The target is the nitrogenase-stabilizing/protective protein NifW from Gammaproteobacteria: MSFEEEMEDLESAEDFLQYFQLDYVPSVVHVNRLHILQRFHDYLQKAADEMPEHEPAKRAIYSKLLMRAYQDFVESDAQTEKVFKVFAMGELSQTAFVSLSDIKT

The starting nanobody, numbered sequentially along its chain: EVQLVESGGGLVQAGGSLRLFCAASGFTSDTLLEAWLRQAPGKRREWVALILDSGTTNYAKSVKDRFTISRDNAKNTVSLQMNSLKPEDTAIYFCAKIEFDGVDIAWSWGQGTQVTVSS

Structure prediction before any mutation:
Amino acid sequence: MSFEEEMEDLESAEDFLQYFQLDYVPSVVHVNRLHILQRFHDYLQKAADEMPEHEPAKRAIYSKLLMRAYQDFVESDAQTEKVFKVFAMGELSQTAFVSLSDIKT
Amino acid sequence: EVQLVESGGGLVQAGGSLRLFCAASGFTSDTLLEAWLRQAPGKRREWVALILDSGTTNYAKSVKDRFTISRDNAKNTVSLQMNSLKPEDTAIYFCAKIEFDGVDIAWSWGQGTQVTVSS
Repeated sequence: MSFEEEMEDLESAEDFLQYFQLDYVPSVVHVNRLHILQRFHDYLQKAADEMPEHEPAKRAIYSKLLMRAYQDFVESDAQTEKVFKVFAMGELSQTAFVSLSDIKT
Repeated sequence: EVQLVESGGGLVQAGGSLRLFCAASGFTSDTLLEAWLRQAPGKRREWVALILDSGTTNYAKSVKDRFTISRDNAKNTVSLQMNSLKPEDTAIYFCAKIEFDGVDIAWSWGQGTQVTVSS
């Protein structure tokens, strides 16, 4: 099954992040789900003319572009959380990171 | 913007070893991967090995377990250790780098170094 065919079954931002085995903060993804996907597809469109046909290289590029799309929303979410936590004082719990190694397949 | 220069090629007997080096200079943006490709006479260029910015590697089936790609970030070099060489490994070897600047991806290539494996 080709890389493109494997991606046809993926729907949510979480599905893509898990497929590429990328670590992410669940709260950031929940808030930004559709925006992350839109940004990812925008980046893919911009990269299309230079995309290698070699699947291991293509996979690496897709993974990096998805991580960049996700990271674009981390700073916005962290800025909002920073202001809120200053007023709350003493909150030690961080949003748990979901690692693909923690998600049994 | 990035200049890549390969070295270490030469003539070697079958069963022997060579180590190729790729030196990078100039301005770089966010690196996605570095790779070795090769082109044998009368054949298309093929991917030999790649290394991601994470350190993850991938190899062509024909060279797996015989070749090892390595990166030295302090020296800004990538190397390819080639063991148990066969005549079919004879080719011009190129290093390549793929970068992403937030808008576009870009390729950089070296000029190549000849590897000849005699039987």

All structures and binding effects here are computed rather than measured, so they may be mistaken.

What happens when the binder's CDR3 takes two swaps, G102D and W107A? Predicted binding is far weaker, and the start remains the best design so far. Binder G102 only grazes target Y43 and R68, whereas W107 hydrogen-bonds to the backbone of target E50 and rests against P52. The variant cannot be placed reliably. Alanine can replace neither the ring nor its hydrogen bond, making it the likelier culprit.

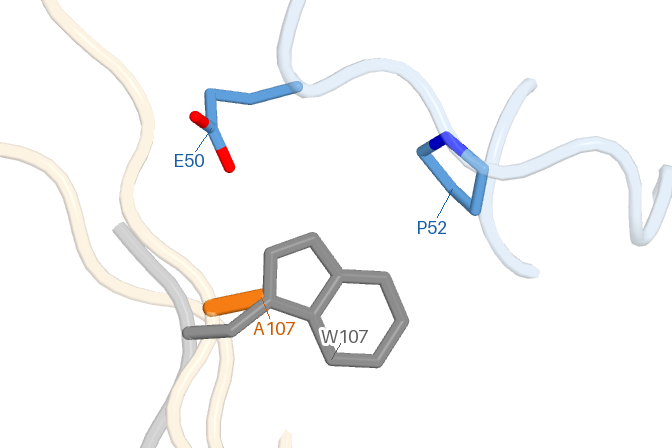
W107A beside target E50 and P52, with the old side chain gray, the new one orange and the target's residues blue. These views use one predicted model apiece and draw its polar contacts as dashes; the description keeps to bonds found in a majority of the models.

How do L52M and D53R fare in CDR2? They come out far behind in the prediction. In the start, binder L52 lies against target A60, and D53 forms a salt bridge with target K64. The new contacts are uncertain, but arginine would face that lysine with a like charge, plausibly turning attraction into repulsion.

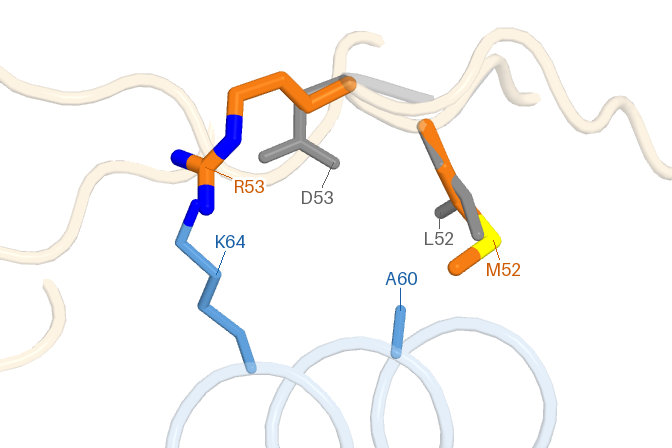
D53R and L52M near target A60 and K64, laid onto the earlier design's pose.

What about L32P in CDR1 with W107Y in CDR3? Computed binding drops sharply, leaving no dependable pose. Binder L32 normally meets target I61 and K64; proline offers less reach and constrains the backbone. Tyrosine stays aromatic but may miss tryptophan's hydrogen bond to target E50. Either swap could be responsible.

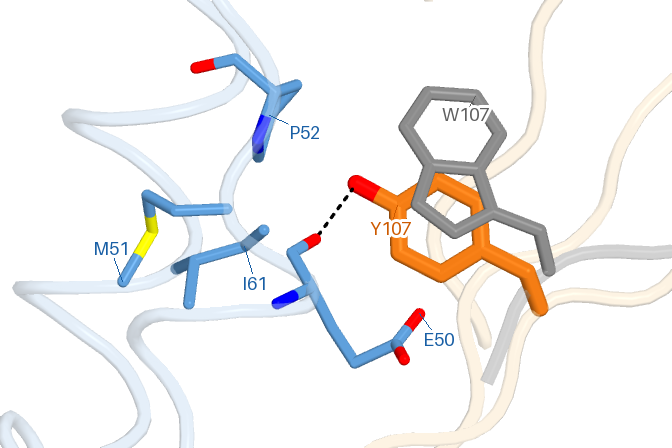
W107Y with target E50, M51, P52 and I61.

Suppose the trial is L33Y in CDR1 and I105E in CDR3? The pair is predicted to destabilize the complex greatly. Binder L33 sits against target A57, and I105 against target A47 and E50. With no settled structure for the variant, we can only infer that tyrosine crowds a snug site, or that glutamate is repelled by E50.

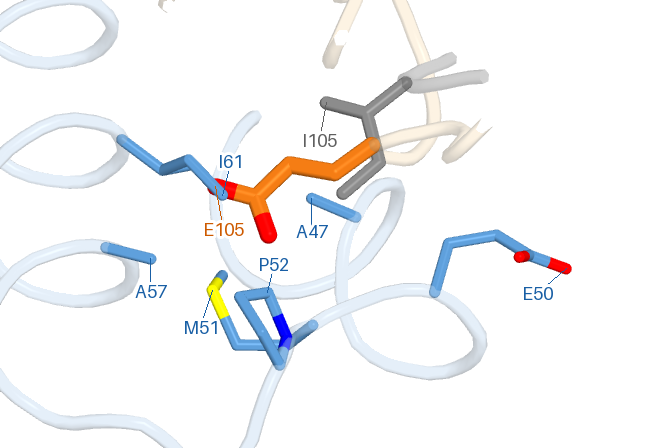
I105E overlaid on the earlier pose, among target A47, E50, M51, P52, A57 and I61.

Where do L32D and I105N, in those same loops, leave the design? It is a much poorer predicted binder, of uncertain orientation. Both swaps put polar groups where hydrocarbon meets the target, at I61 and K64 for binder L32 and at A47 and E50 for I105. Burying polar groups without partners is costly, which may explain the loss.

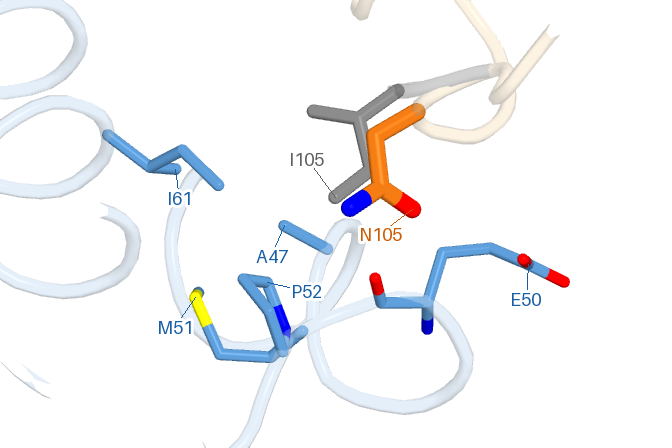
I105N on the earlier pose, with target A47, E50, M51, P52 and I61.

What does a single CDR3 swap, V103Q, do? Predicted binding is weaker, though by less than in the preceding trials. Binder V103 just brushes target K46, and the longer, polar glutamine yields no trustworthy placement. So faint a contact does not explain the result.

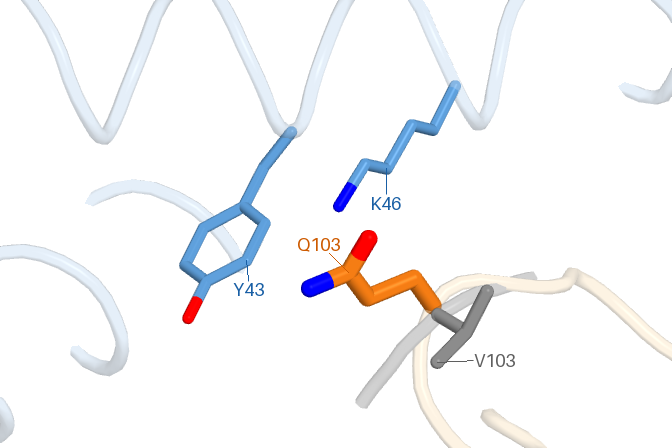
V103Q beside target Y43 and K46, superimposed on the earlier pose.

How does CDR3 respond to I105D together with W107Y? Computed binding goes far down. The original residues cover target A47, E50 and P52 between them, and where their replacements sit is unclear. Aspartate would bring negative charge near E50, while tyrosine may lose the bond to its backbone; the trial cannot separate these effects.

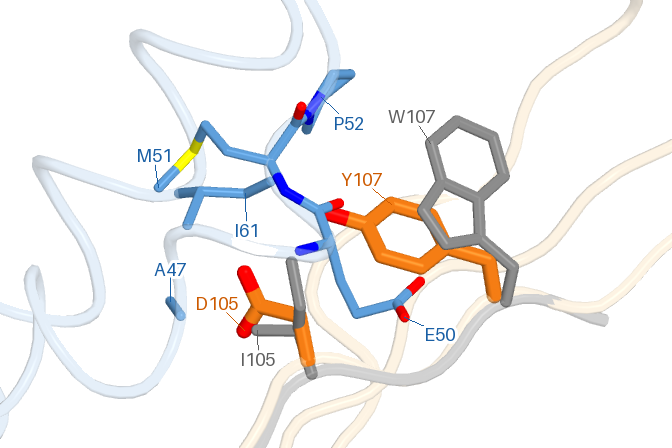
W107Y and I105D on the earlier pose, near target A47, E50, M51, P52 and I61.

And D30S in CDR1 with L50Y in CDR2? This variant falls far behind in the prediction and has no well-defined pose. Binder D30 hardly reaches target K64, but L50 fits against target P56 and A57. A bulky ring may not suit that close fit, although a cost from losing the aspartate's charge cannot be excluded.

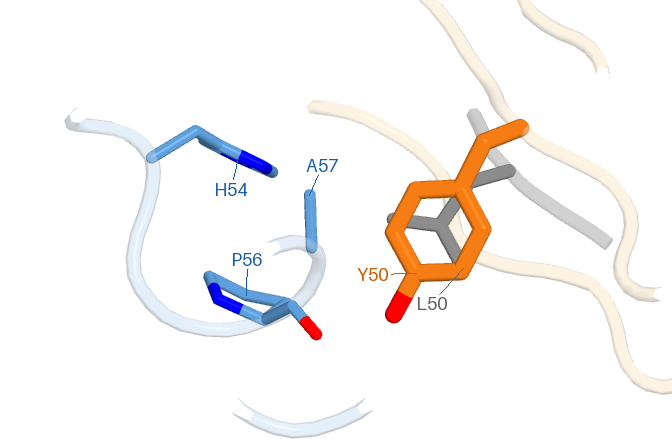
L50Y with target H54, P56 and A57.

What if CDR3 gains two positive charges, through F100R and G102K? Predicted binding is much weaker. Binder F100 nestles among target Y43, L65 and R68, while G102 skims Y43 and R68. The variant's contacts are unresolved, but it gives up an aromatic ring and adds like charges near R68, both plausible penalties.

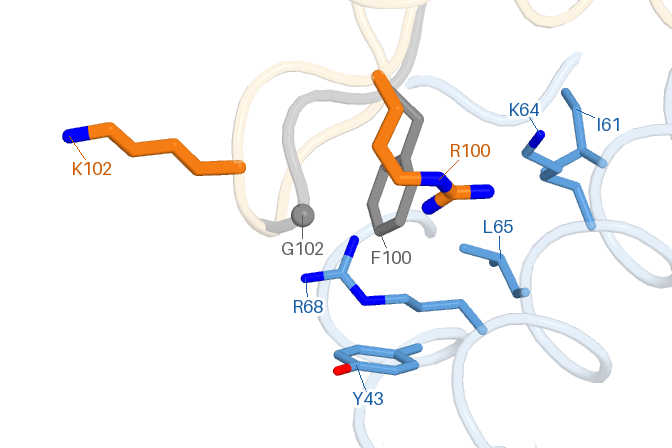
F100R and G102K laid onto the earlier pose, with target Y43, I61, K64, L65 and R68.

What follows from L50I and N58K in CDR2? They are predicted to destabilize the complex severely, and no clear arrangement emerges. Binder L50 and N58 both touch target P56, with L50 also meeting A57. Isoleucine branches closer to the backbone and lysine is long and charged, so either might spoil the fit around that proline.

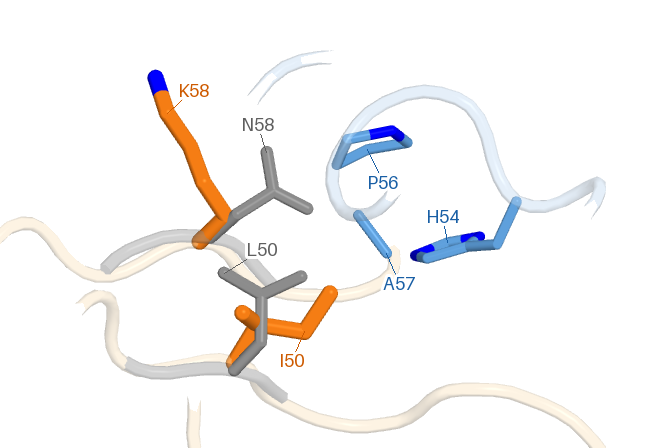
L50I and N58K by target H54, P56 and A57, shown on the earlier pose.

How do two larger side chains, D53E in CDR2 and I105Y in CDR3, compare? The result is a far poorer predicted binder, with no reliable geometry. Glutamate keeps the charge that pairs with target K64 but shifts its position. Tyrosine may be too large for isoleucine's place against target A47 and E50.

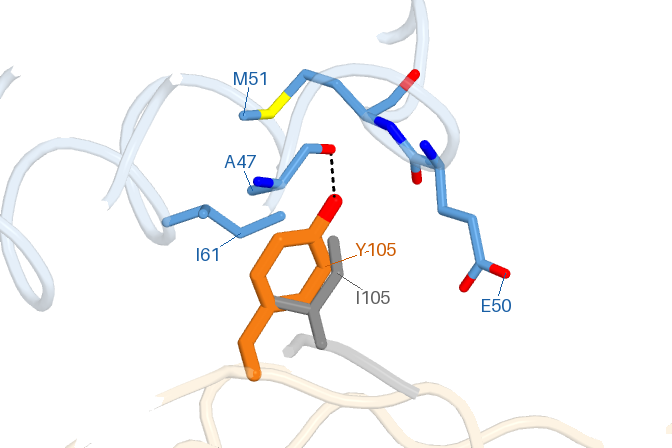
I105Y with target A47, E50, M51 and I61.

What of V103D and I105V, both in CDR3? Computed binding goes down, and the pose is uncertain. Binder position 103 gains a negative charge near target K46, while 105 loses a carbon against target A47 and E50. The loss is milder than in the other trials that change I105, perhaps because valine stays branched and nonpolar, though the accompanying swaps differ.

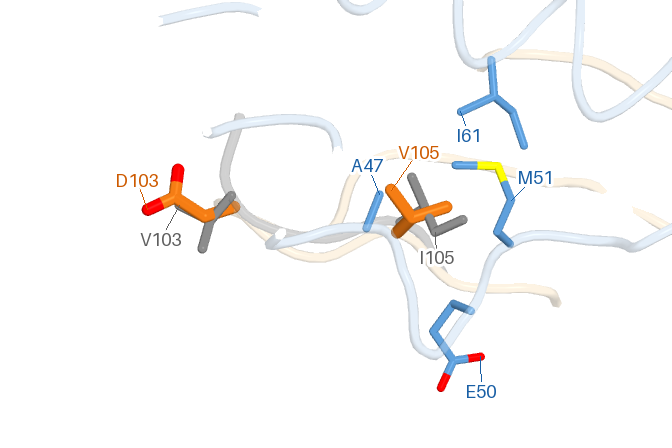
I105V and V103D overlaid on the earlier pose, with target A47, E50, M51 and I61.

What does L33G do on its own in CDR1? Predicted binding is far weaker, so the start is still the best design so far. Glycine removes the side chain that meets target A57, and the binder no longer settles convincingly. Here the loss belongs to one position, probably through lost packing, a looser backbone or both.

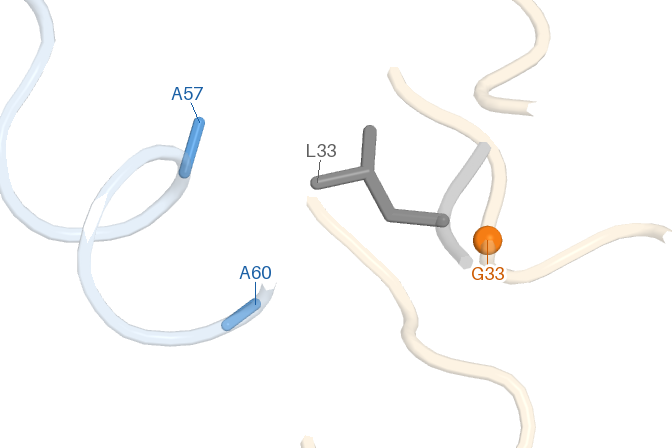
L33G near target A57 and A60, set on the earlier pose.

How does the CDR3 pair E99D and G102K fare? It comes out ahead in the prediction and becomes the best design so far. Binder position 99 has no lasting target contact before or after, and K102 has none where glycine grazed target Y43 and R68. Elsewhere, binder L32 gains contact with target A60, and F100 with target I61 and K64, suggesting an indirect change in fit. Neither swap can take sole credit, but the tolerance of K102 here points to F100R as the likelier problem earlier.

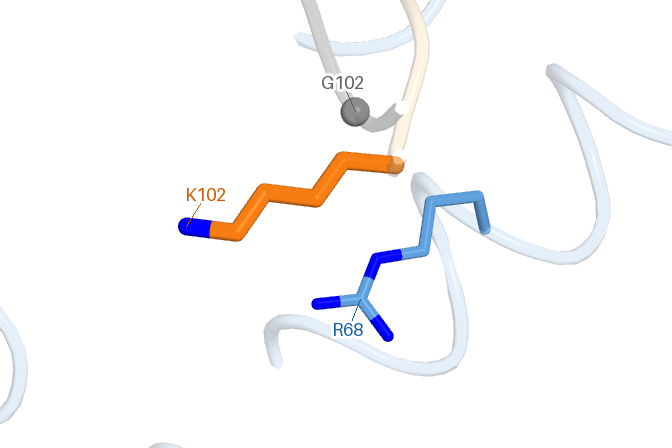
G102K beside target R68.

With those swaps carried forward, what do D104T and A106V do in CDR3? They are predicted to stabilize the complex, and both are kept. Binder D104 gives up a salt bridge to target K46, neither T104 nor V106 holds a consistent target contact, and I105 gains packing against target M51. Two residues that branch near the backbone may steady the loop, though the contacts alone do not settle the reason.

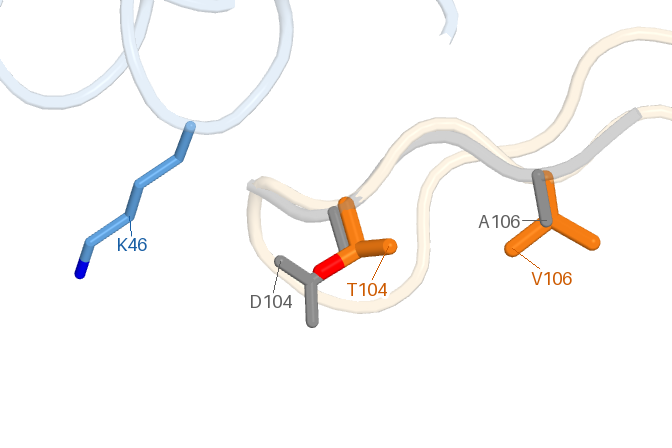
D104T and A106V with target K46.

On this new background, what comes of D30S in CDR1 and L50T in CDR2? Computed binding goes down, and neither swap is kept. In the best design so far, binder D30 forms salt bridges with target K64 and R68, which serine loses. Threonine gives up leucine's packing on target P56 and A57 and merely brushes H54. Binder L32 gains contact with target K64, while F100 loses target I61. Lost charge pairing and lost packing could both contribute.

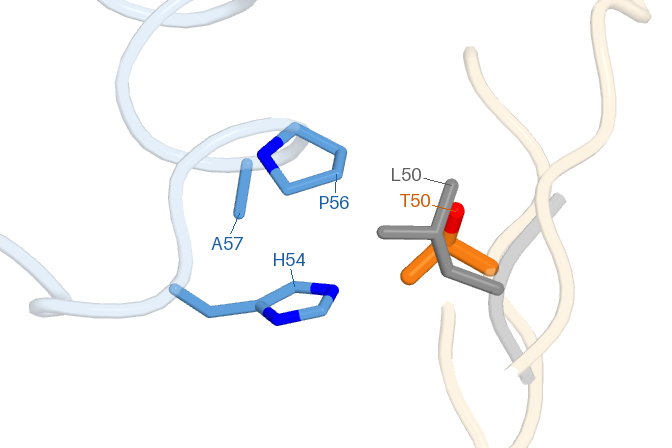
L50T with target H54, P56 and A57.

What happens with V103P in CDR3? Predicted binding is stronger, and the swap is kept. Binder V103 by now lies against target Y43 and L65; proline keeps Y43 and trades L65 for K46. Binder L32, L33 and W47 gain contacts with target K64, I61 and P52, respectively. Meanwhile binder D30 loses its salt bridge to K64, and L32 and F100 lose target A60 and I61. Proline may hold the loop in a useful shape while remaining nonpolar, unlike the glutamine and aspartate tried in the starting design.

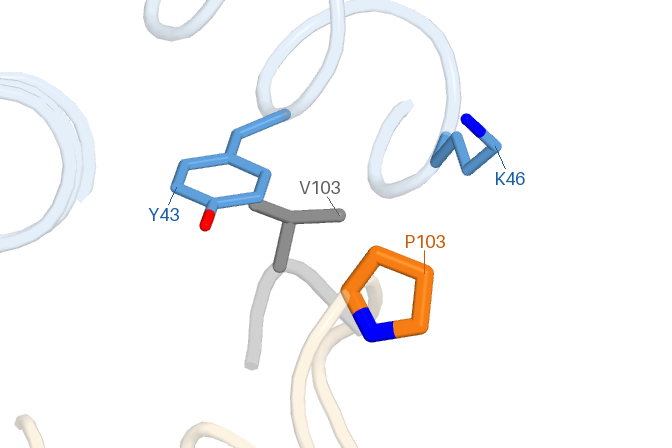
V103P beside target Y43 and K46, with the old binder laid onto the new pose.

The best design overall carries E99D, G102K, V103P, D104T and A106V, and is a far better predicted binder than the start: EVQLVESGGGLVQAGGSLRLFCAASGFTSDTLLEAWLRQAPGKRREWVALILDSGTTNYAKSVKDRFTISRDNAKNTVSLQMNSLKPEDTAIYFCAKIDFDKPTIVWSWGQGTQVTVSS

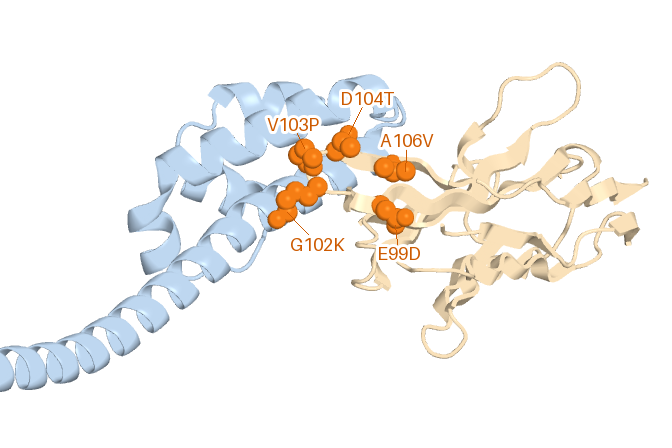
The whole final complex, with the target pale blue, the binder pale orange and the side chains that differ from the start as orange spheres.

So what does NifW want from a binder? The predictions favor closely fitting nonpolar side chains along its helices and the loop between them. In the confidently modelled final complex, binder L32 meets target K64, L33 meets A57 and I61, L50 meets P56 and A57, and L52 meets A60. Binder I98 and I105 share target I61, with I105 also covering A47 and E50, while binder N58 touches target P56. Aromatic rings complete the surface: binder F100 against target Y43, L65 and R68, framework W47 against P52, H54 and A57, and W107 against P52, with a hydrogen bond to the E50 backbone.

Around that packing, the favored design matches charges, pairing binder D30 with target R68, D53 with K64, and K102 with D72. Binder P103 rests on target Y43 and K46, and T104 hydrogen-bonds to the K46 backbone. The K102 and T104 contacts are absent when those swaps first enter, so they seem to depend on the rest of the loop.

The predictions disfavor stripping the side chain from binder L33 or putting glutamine at 103. With less certainty, because the swaps come in pairs, they also disfavor polar or bulky residues at 105, replacing L32 or L50, a positive charge at 53 or 100, and shrinking W107. They favor keeping those contacts intact while adjusting the CDR3 residues around them.